# Tuning a helical minibinder against a DUF4440 protein

The target was a DUF4440 domain-containing protein from Oleiagrimonas, possibly just one domain of it. Its binding site was mostly a face of β-strands, bordered by loops and a helix, and the binder was a 77-residue helical miniprotein. Nothing here was measured: both the structures and the outcomes are computed predictions.

Target sequence: MRQYGKGRWLAVCVLLALLSACHRSPPEQQVRAAILQAVEAARSRDAGALDDLLTPDFVMPDSRFDRRRLLGLLRVARLRNEKVSVLLGPVDVEMRGERIVATFTVTLGGGGRLIPERLGVYRVESAWREEGGDWLCYSARWKRTL

Starting binder: DEEDEEEIERLLDHARNLLAIVRQNNLDPEERKIARKLFRVIRRKVRRAARRSGKGGSRRVIMLYAMMRFLSFLLFD

The predicted pose of the binder on its target:
Amino acid sequence: MRQYGKGRWLAVCVLLALLSACHRSPPEQQVRAAILQAVEAARSRDAGALDDLLTPDFVMPDSRFDRRRLLGLLRVARLRNEKVSVLLGPVDVEMRGERIVATFTVTLGGGGRLIPERLGVYRVESAWREEGGDWLCYSARWKRTL
Amino acid sequence: DEEDEEEIERLLDHARNLLAIVRQNNLDPEERKIARKLFRVIRRKVRRAARRSGKGGSRRVIMLYAMMRFLSFLLFD
């Protein structure tokens, strides 16, 4: 076969199709992936990675924490080399028009004074919207259940 | 009585959640350590609730004990 162009075009088309399929996941899957990224950001105490998943106007309406305090907690935990243990439960995702609501449990434990040694189980209700091609969290409610 | 039944139901929900975590994920060693700690917390509360209710033989308590035994097998074996 002397025509390298045809074989290379097929390979490029297949590769592009594979990349497009992964890049264009359904919104539900994108929010699930973002939640996994948030969990990893917490585990690695990476406030910047968590910040990238939140809208600028992100709020936690039933919490003593706000956006700044949440991110600040991770920054201090990183500086103090304080471990953040996170165990994510099943994520339930519900489409509500142009918004997504994702509910799940997280088990949180720390090894220090910033994050309590005792395990806590929290039910999280998070609300997401699309901004600039990314799904970002604009609201979260937390309630300790255990 | 009714408060005890609500506590048993809440503990069933926690046990189901932990089971879903263990079955859904291939837990790394750190996650498994957290899951074991959570199991122990739930188990302690189950034992307390069963003693207080005086219904150690009730269907819900039997089911909860069975679920805790299965969780123990998955987490420690």
């Amino acid at each position: 076969m002397r025509q390298y162009g045809k074989g290379r075009w097929l390979a490029v088309c297949v590769l592009l199709a594979l990349l497009s399929a992964c890049h264009r996941s359904p919104p539900e899957q994108q929010v699930r992936a973002a939640i996994l990224q948030a969990v990893e950001a917490a585990r690695s105490r990476d406030a910047g990675a968590l910040d990238d998943l939140l809208t600028p106007d992100f709020v936690m309406p039933d919490s003593r924490f706000d956006r700044r305090r949440l991110l600040g907690l991770l920054r201090v935990a990183r500086l103090r080399n304080e471990k953040v243990s996170v165990l994510l439960g099943p994520v339930d995702v519900e489409m509500r028009g142009e918004r997504i609501v994702a509910t799940f449990t997280v088990t949180l434990g720390g090894g220090g004074r910033l994050i309590p040694e005792r395990l806590g189980v929290y039910r999280v209700e998070s609300a997401w919207r699309e901004e600039g091609g990314d799904w970002l969290c604009y609201s979260a409610r937390w309630k300790r259940t255990l | 009585d009714e408060e005890d039944e609500e506590e048993i139901e809440r503990l069933l929900d926690h046990a189901r959640n932990l089971l879903a975590i263990v079955r859904q994920n291939n837990l790394d060693p750190e996650e498994r350590k957290i899951a074991r700690k959570l199991f122990r917390v739930i188990r302690r509360k189950v034992r307390r609730a069963a003693r207080r209710s005086g219904k150690g033989g009730s269907r819900r308590v039997i089911m909860l004990y069975a679920m805790m035994r299965f969780l123990s097998f998955l987490l420690f074996d």

In the starting model, the binder's first helix lay along target L87 to P90, T105, T145 and L146. Its second helix ran from target R43 and K83, past S85 and L87, to L119, V121 and L146. Each step made one or more substitutions in the running best, initially the starting binder, and was compared with it.

## Step 1: H14I

Binder H14, in the first helix, hydrogen bonded to the backbone of target T145 and rested against T145 and L146. H14I was predicted to weaken binding greatly. Isoleucine reached the same residues, but its hydrocarbon side chain cannot hydrogen bond, which probably explains the loss. Contacts along the second helix also shifted.

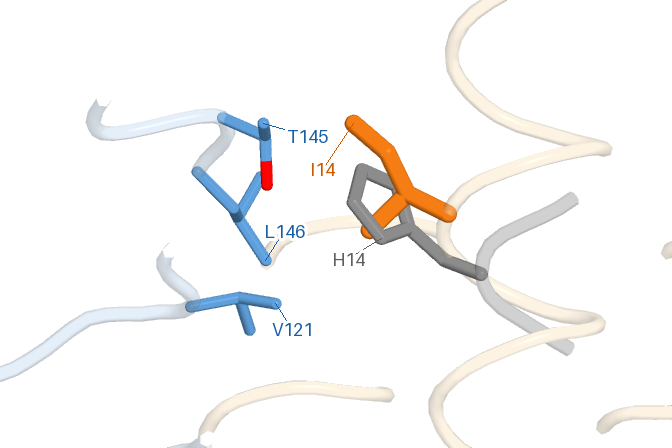
H14I near target V121, T145 and L146, with the old side chain in gray, the new one in orange and target residues in blue. The close-ups each come from a single predicted structure, whose polar contacts are dashed; the description keeps to bonds found in a majority of the models.

## Step 2: N17F

One turn along, binder N17 touched target T105 and hydrogen bonded to it. With N17F, predicted affinity fell sharply. The ring met target G89 and T105 but made no hydrogen bond, suggesting that bulk without a polar group suited this spot poorly.

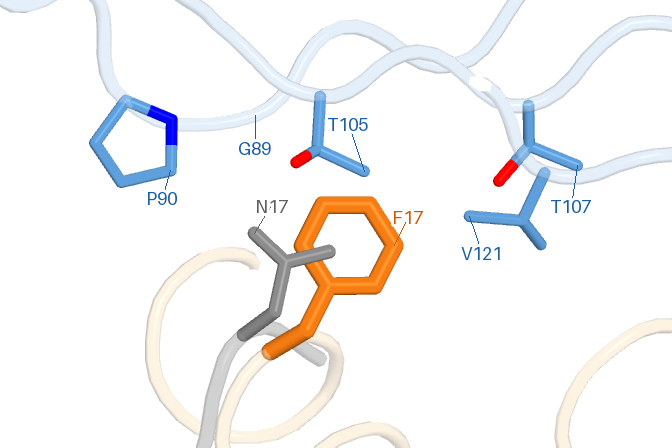
N17F beside target G89, P90, T105 and T107.

## Step 3: I34L + L38Y + I42K

In the binder's second helix, I34 contacted target S85 and L87, L38 contacted V121, and I42 grazed L146. The variant scored far below the running best. No reliable binding pose emerged, so there were no new contacts to interpret. Adding polar groups to a largely hydrophobic face may have hurt, but no substitution was isolated.

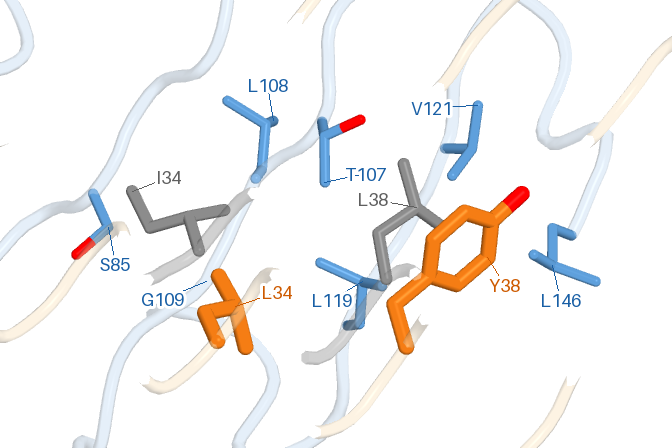
I34L + L38Y with target S85, T107, L119, V121 and L146.

## Step 4: E31K + I34K + A35K

Binder E31 formed a salt bridge with target R43 and touched L87, I34 lay on target S85 and L87, and A35 brushed L87. The triple lysine variant underperformed badly in silico and could not be placed with confidence. Plausibly, it brought too much positive charge near the target's arginine and its nonpolar L87.

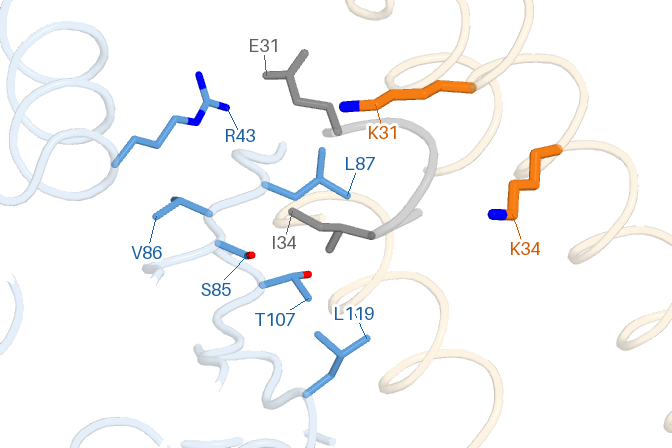
E31K + I34K, laid onto the earlier design's pose, near target R43, S85 and L87.

## Step 5: E30N + E31F + A35V

Binder E30 and E31 made salt bridges to target K83 and R43 respectively, while A35 sat at the edge of target L87. The combination was predicted to be strongly deleterious, and its pose was uncertain. Removing both acids could have mattered, as could the added bulk.

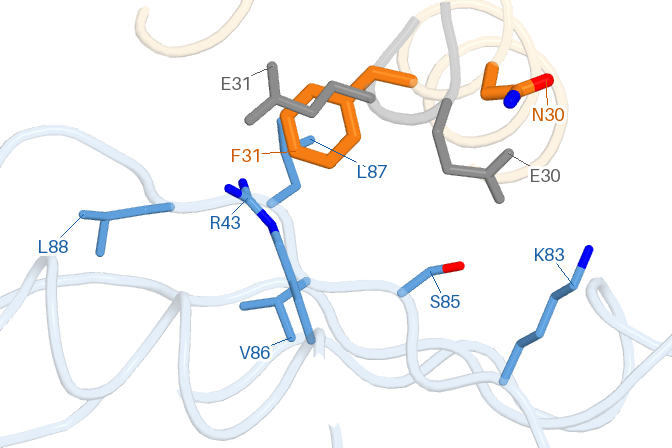
E30N + E31F near target R43, K83 and L87.

## Step 6: I34F

Binder I34 covered S85 and L87 on one target strand. I34F outperformed the starting design in silico and became the running best.

The ring spread over target S85, V86, L87, T107, L108, G109 and L119, and binder L38 gained contact with T107 and L119. A broad, flat side chain probably suited this patch because serine and glycine leave room to approach the strands closely. The gain came even though binder N17 lost its hydrogen bond to target T105 and binder E31 kept only its salt bridge.

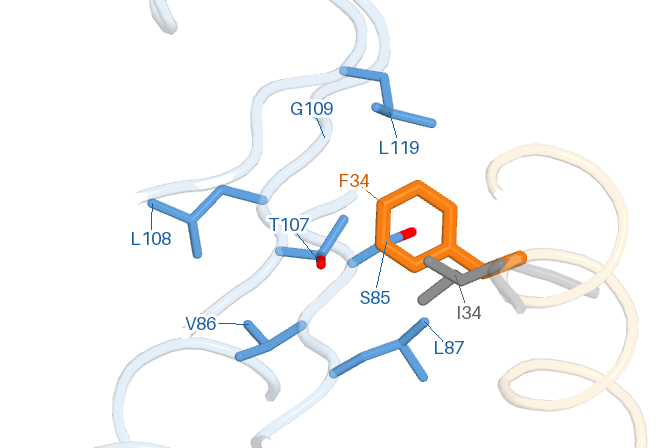
I34F among target S85, V86, L87, T107, L108, G109 and L119.

## Step 7: E31N + A49V + V61A

Binder E31 still paired with target R43, whereas A49 in the second helix and V61 in the third had no consistent contact with the target. Predicted affinity rose, and all three substitutions joined F34 in the running best.

N31 only skimmed target R43, V86 and L87, and the other two positions stayed out of contact. The contacts do not explain the gain, and no one substitution can be credited, but the salt bridge was evidently dispensable here.

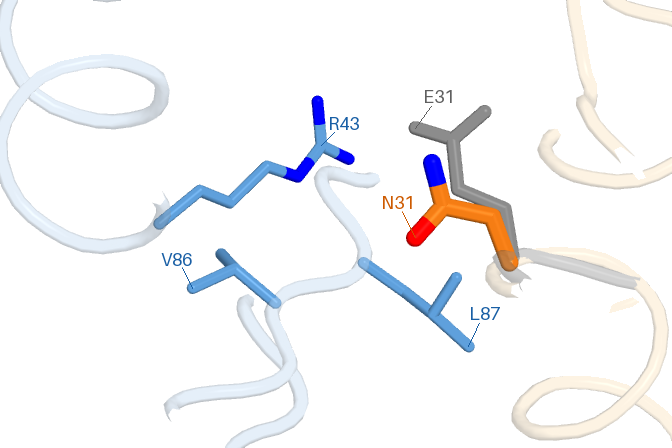
E31N beside target R43, V86 and L87.

## Step 8: Q24P + E30A + F34Y

Binder Q24, in a loop, lightly touched target L88 to P90. E30 paired with target K83, and F34 filled the patch around target G109. This set was predicted to weaken binding severely and gave no trustworthy pose. A buried tyrosine hydroxyl, a proline-constrained loop and a missing salt bridge were all possible causes.

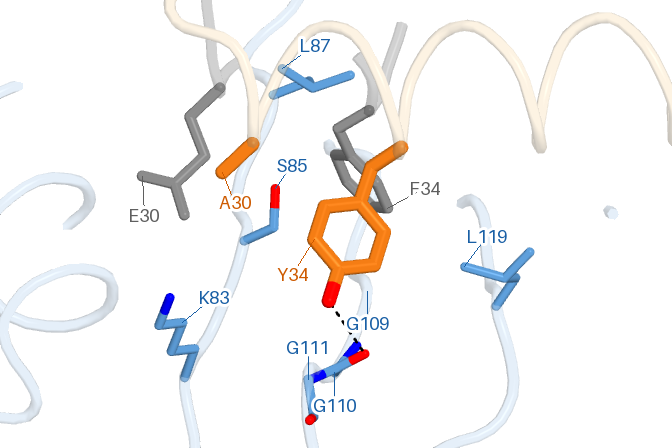
E30A + F34Y near target K83, S85, L87, G109 and L119.

## Step 9: R10T + N31T + K37Y

Binder R10 had no regular partner and N31 made only glancing contacts, while K37 hydrogen bonded to the backbone of target E117 and leaned on L119. The variant scored well below the running best.

Y37 bonded to the backbone of target P116 instead and touched P116 and L119. T10 grazed target T145, and T31 behaved much like N31. Binder A35 gained target L87, while V41 lost L146. These changes offer no clear explanation for so large a drop.

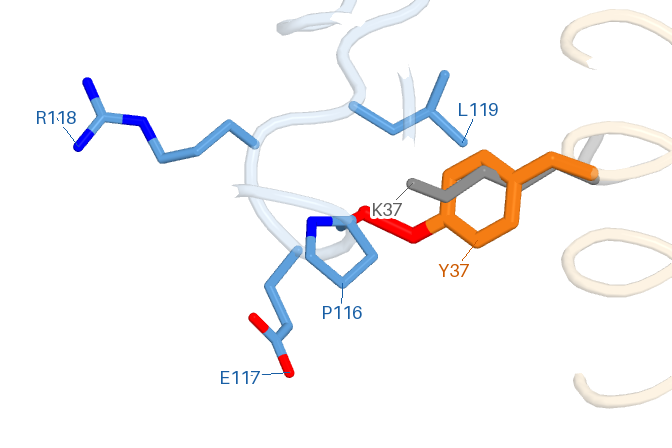
K37Y beside target P116, E117, R118 and L119.

## Step 10: L38V

Binder L38 sat against target T107 and L119. Shortening it to valine was predicted to be highly deleterious.

Valine touched the same residues, but binder N17 lost target T105, A20 lost P90, and K37 lost its bond to E117. Leucine's reach may have set how both helices were seated. Valine, branched close to the backbone, is also less comfortable in a helix.

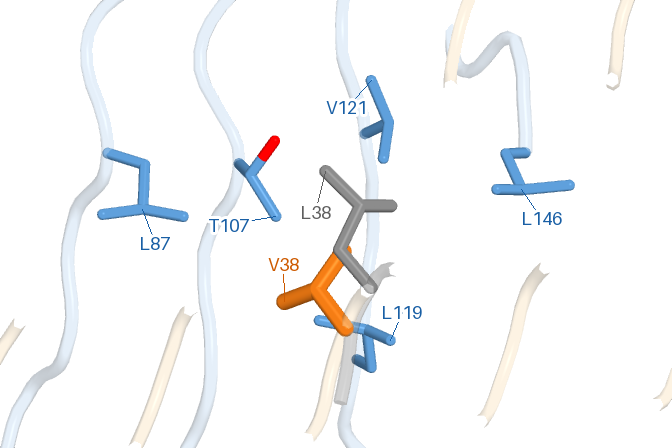
L38V with target L87, T107, L119, V121 and L146.

## Step 11: H14V + A20L + V41I

Binder H14 held the backbone of target T145, A20 touched target P90, and V41 touched L119 and L146. Predicted affinity fell steeply, and the model found no convincing pose. Losing the histidine's hydrogen bond would fit step 1, although the two enlarged side chains may also have crowded the interface.

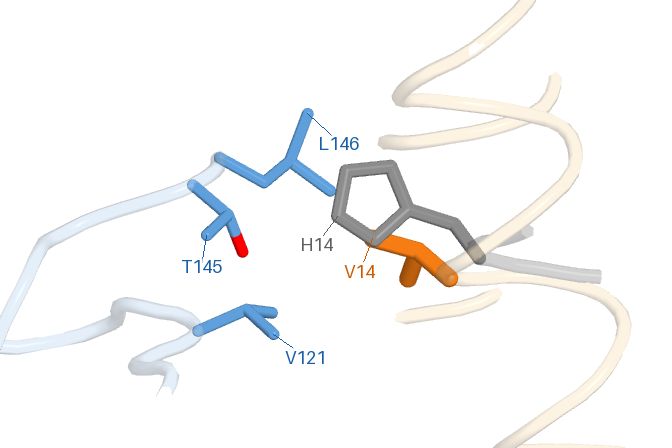
H14V near target V121, T145 and L146.

## Step 12: H14I + N31E + L38V

These substitutions replaced the binder histidine bonded to target T145, the asparagine skirting target R43, and the leucine on target T107 and L119. Together they underperformed by a wide margin in silico.

I14 added contact with target V121 but had no hydrogen bond, E31 recovered the salt bridge, and V38 kept its neighbors. Binder F34 lost target V86, and K37 lost E117 and L119. H14I and L38V had each been costly alone, so both probably contributed.

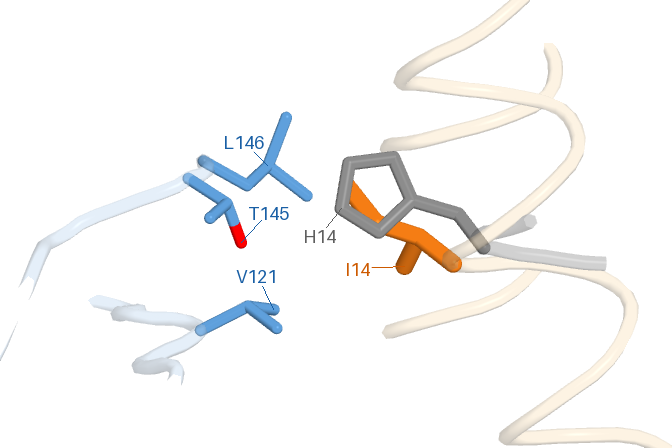
H14I against target V121, T145 and L146.

## Step 13: N17W + I21T + K37L

Binder N17 touched target T105, I21 lay along target L87 to G89, and K37 engaged E117 and L119. The trio was predicted to weaken binding substantially.

W17 reached target L87, G89 and T105, while T21 retained only G89. L37 traded the hydrogen bond for contact with target L114 and P116, keeping L119. Binder H14 gained a bond to target T145, but A20 and V41 lost their contacts. The large indole and the smaller residue at 21 may together have unsettled the fit.

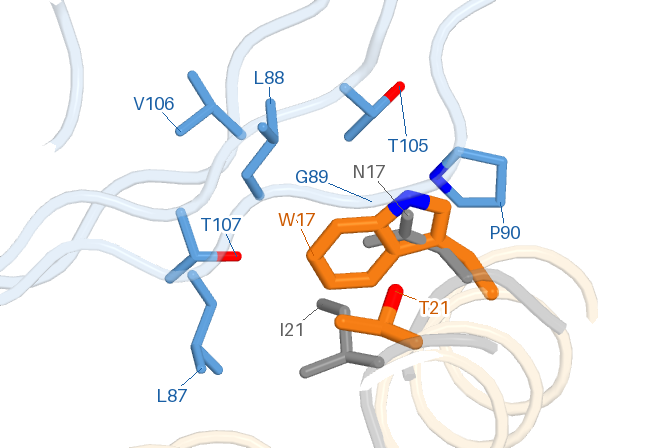
N17W + I21T near target L87, G89, P90 and T105.

## Step 14: N31E + L38V + I62V

Binder N31 was marginally in touch with target R43, L38 contacted T107 and L119, and I62 in the third helix was off the interface. The result scored far below the running best.

E31 again paired with target R43, V38 kept its partners, and V62 made no contact. Binder A20 lost target P90, and K37 lost E117 and L119. The resemblance to step 10 points to L38V as the likely cause, with the salt bridge unable to compensate.

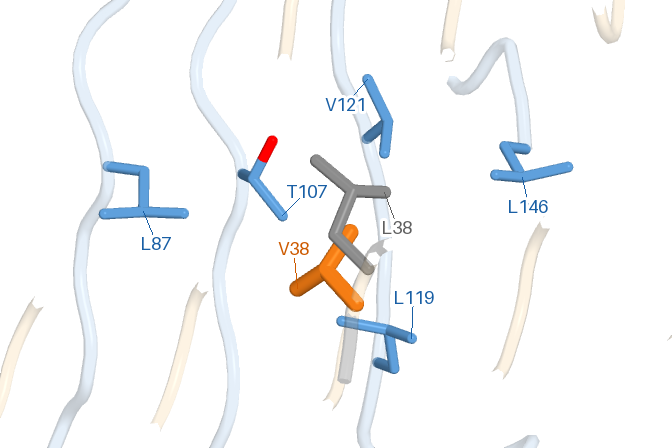
L38V near target L87, T107, L119 and V121.

## Step 15: R43E

The binder's own R43, in the second helix, had no lasting contact with the target. Reversing its charge was predicted to be neutral, and the running best was unchanged. Glutamate found no partner either, which probably explains the indifference.

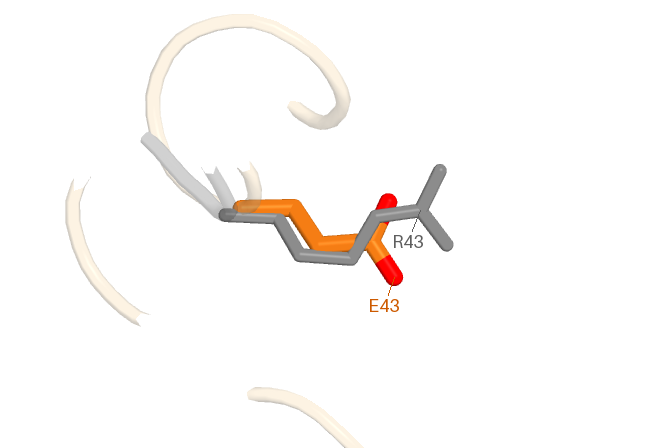
Binder R43E, with no target residue close enough to be drawn.

## Step 16: N17Y

Binder N17 rested on target T105, with no hydrogen bond since step 6. N17Y scored about level with the running best and was not carried forward.

Tyrosine touched target G89, T105, V106 and V121, and hydrogen bonded to T107 and to the backbones of L87 and T107. Binder H14 gained a bond to target T145, while I21 lost G89. The hydroxyl may have offset the cost of fitting a ring here, as phenylalanine could not, though step 2 used a different parent design.

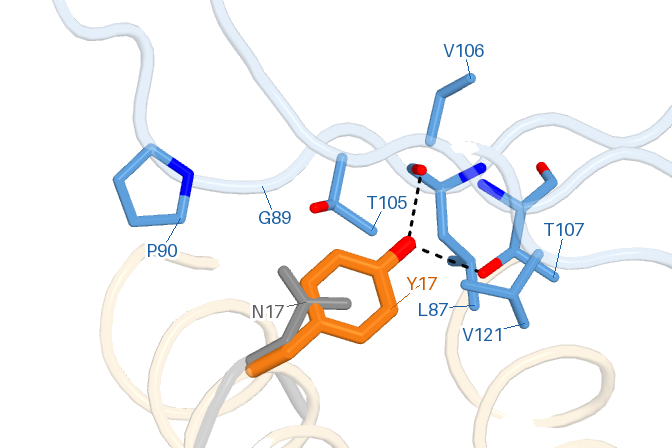
N17Y among target L87, G89, T105, V106, T107 and V121.

## Step 17: E30K + N31H + L38F

Binder E30 paired with target K83, N31 brushed target R43, and L38 met T107 and L119. The combination was predicted to be deleterious, though less so than the earlier losses.

K30 had no stable partner, H31 leaned on target R43, and F38 extended its contacts to target L87, V121 and L146. Placing a like charge near K83 may have outweighed the extra packing, or the ring may have been too large.

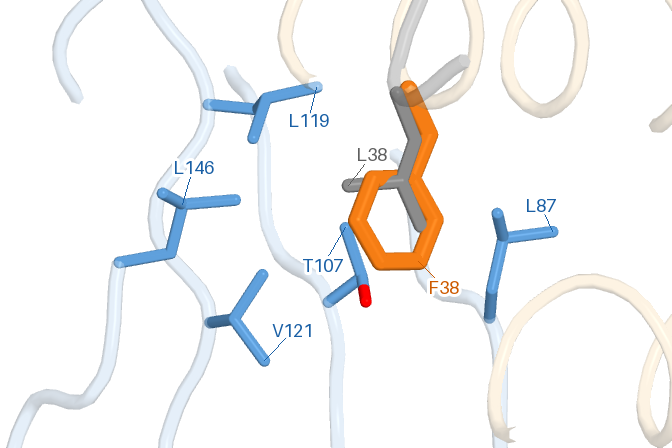
L38F with target L87, T107, L119, V121 and L146.

## Step 18: K37Q

Binder K37 hydrogen bonded to the backbone of target E117 and lay against L119. Predicted affinity hardly moved with K37Q, so lysine stayed. Glutamine kept the L119 contact without the bond, suggesting that neither that bond nor the charge contributed much.

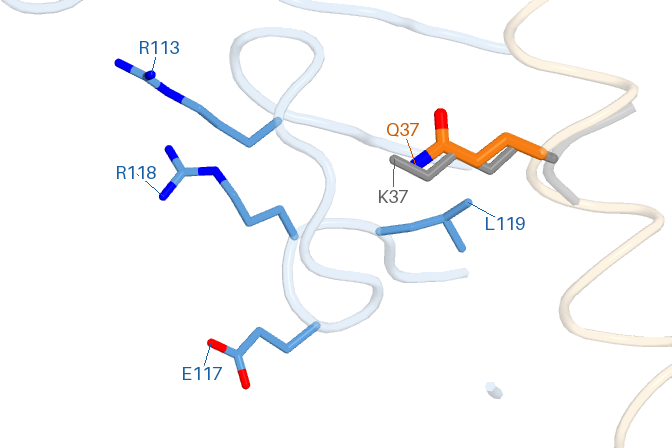
K37Q near target R113, E117, R118 and L119.

## Step 19: I21Q + L27S + I42L

Binder I21 covered target L87 to G89, loop residue L27 had no persistent contact, and I42 just reached target L146. The variant underperformed heavily in silico.

Q21 kept target L87 and G89 and hydrogen bonded to T107, while S27 and L42 were out of contact. Binder N25 gained bonds to target R43 and the L88 backbone, but K37 lost its bond to E117 and V41 lost L146. The new polar contacts may not have repaid the lost hydrophobic packing.

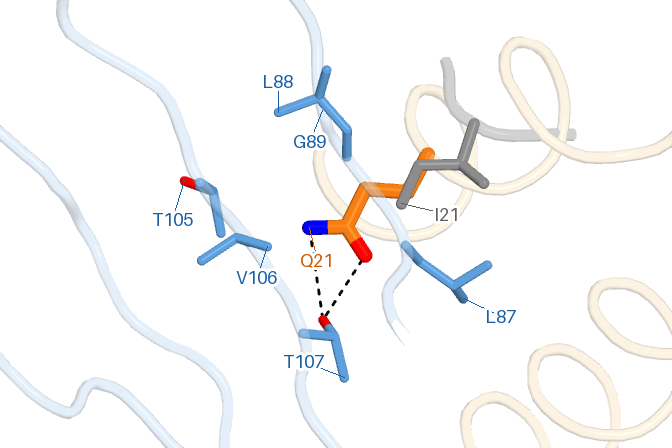
I21Q beside target L87, L88, G89 and T107.

## What the predictions favor

The best design overall came from step 7 and carried E31N + I34F + A49V + V61A. It scored far above the start, with a confidently modelled interface.

Final binder: DEEDEEEIERLLDHARNLLAIVRQNNLDPENRKFARKLFRVIRRKVRRVARRSGKGGSRRAIMLYAMMRFLSFLLFD

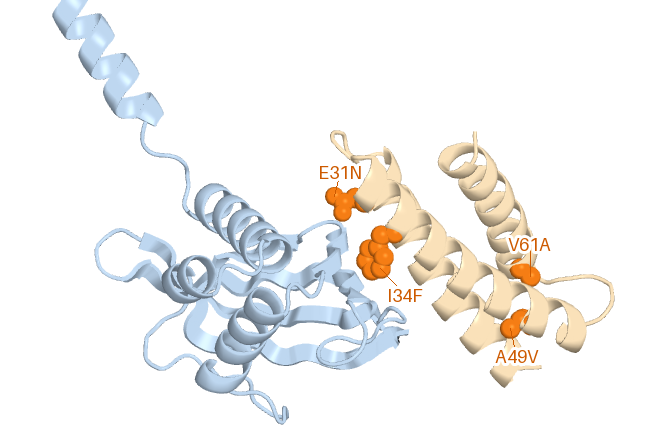
The final complex, with the target in pale blue, the binder in pale orange and side chains that differ from the start as orange spheres.

The predictions favored a hydrophobic center on the binder's second helix: phenylalanine at 34 across the target strands around L87 and G109, and leucine at 38 against target T107 and L119. On the first helix, they favored histidine at 14, bonded to the backbone of target T145. Position 17 accepted asparagine or tyrosine, both able to hydrogen bond.

Binder A20, I21, V41 and K45 supplied further packing, and E30 paired with target K83. None was changed alone, so keeping them is a cautious default. Binder 37 tolerated glutamine, binder 43 tolerated a charge reversal, and the salt bridge from position 31 was not required. Binder R44 remained close to the like-charged target R118, an untested possible weakness.

The clearest things to avoid were isoleucine at 14, phenylalanine at 17 and valine at 38. Combinations that made 21 or 34 more polar also fared poorly in silico, and added contacts or hydrogen bonds were no guarantee of higher predicted affinity.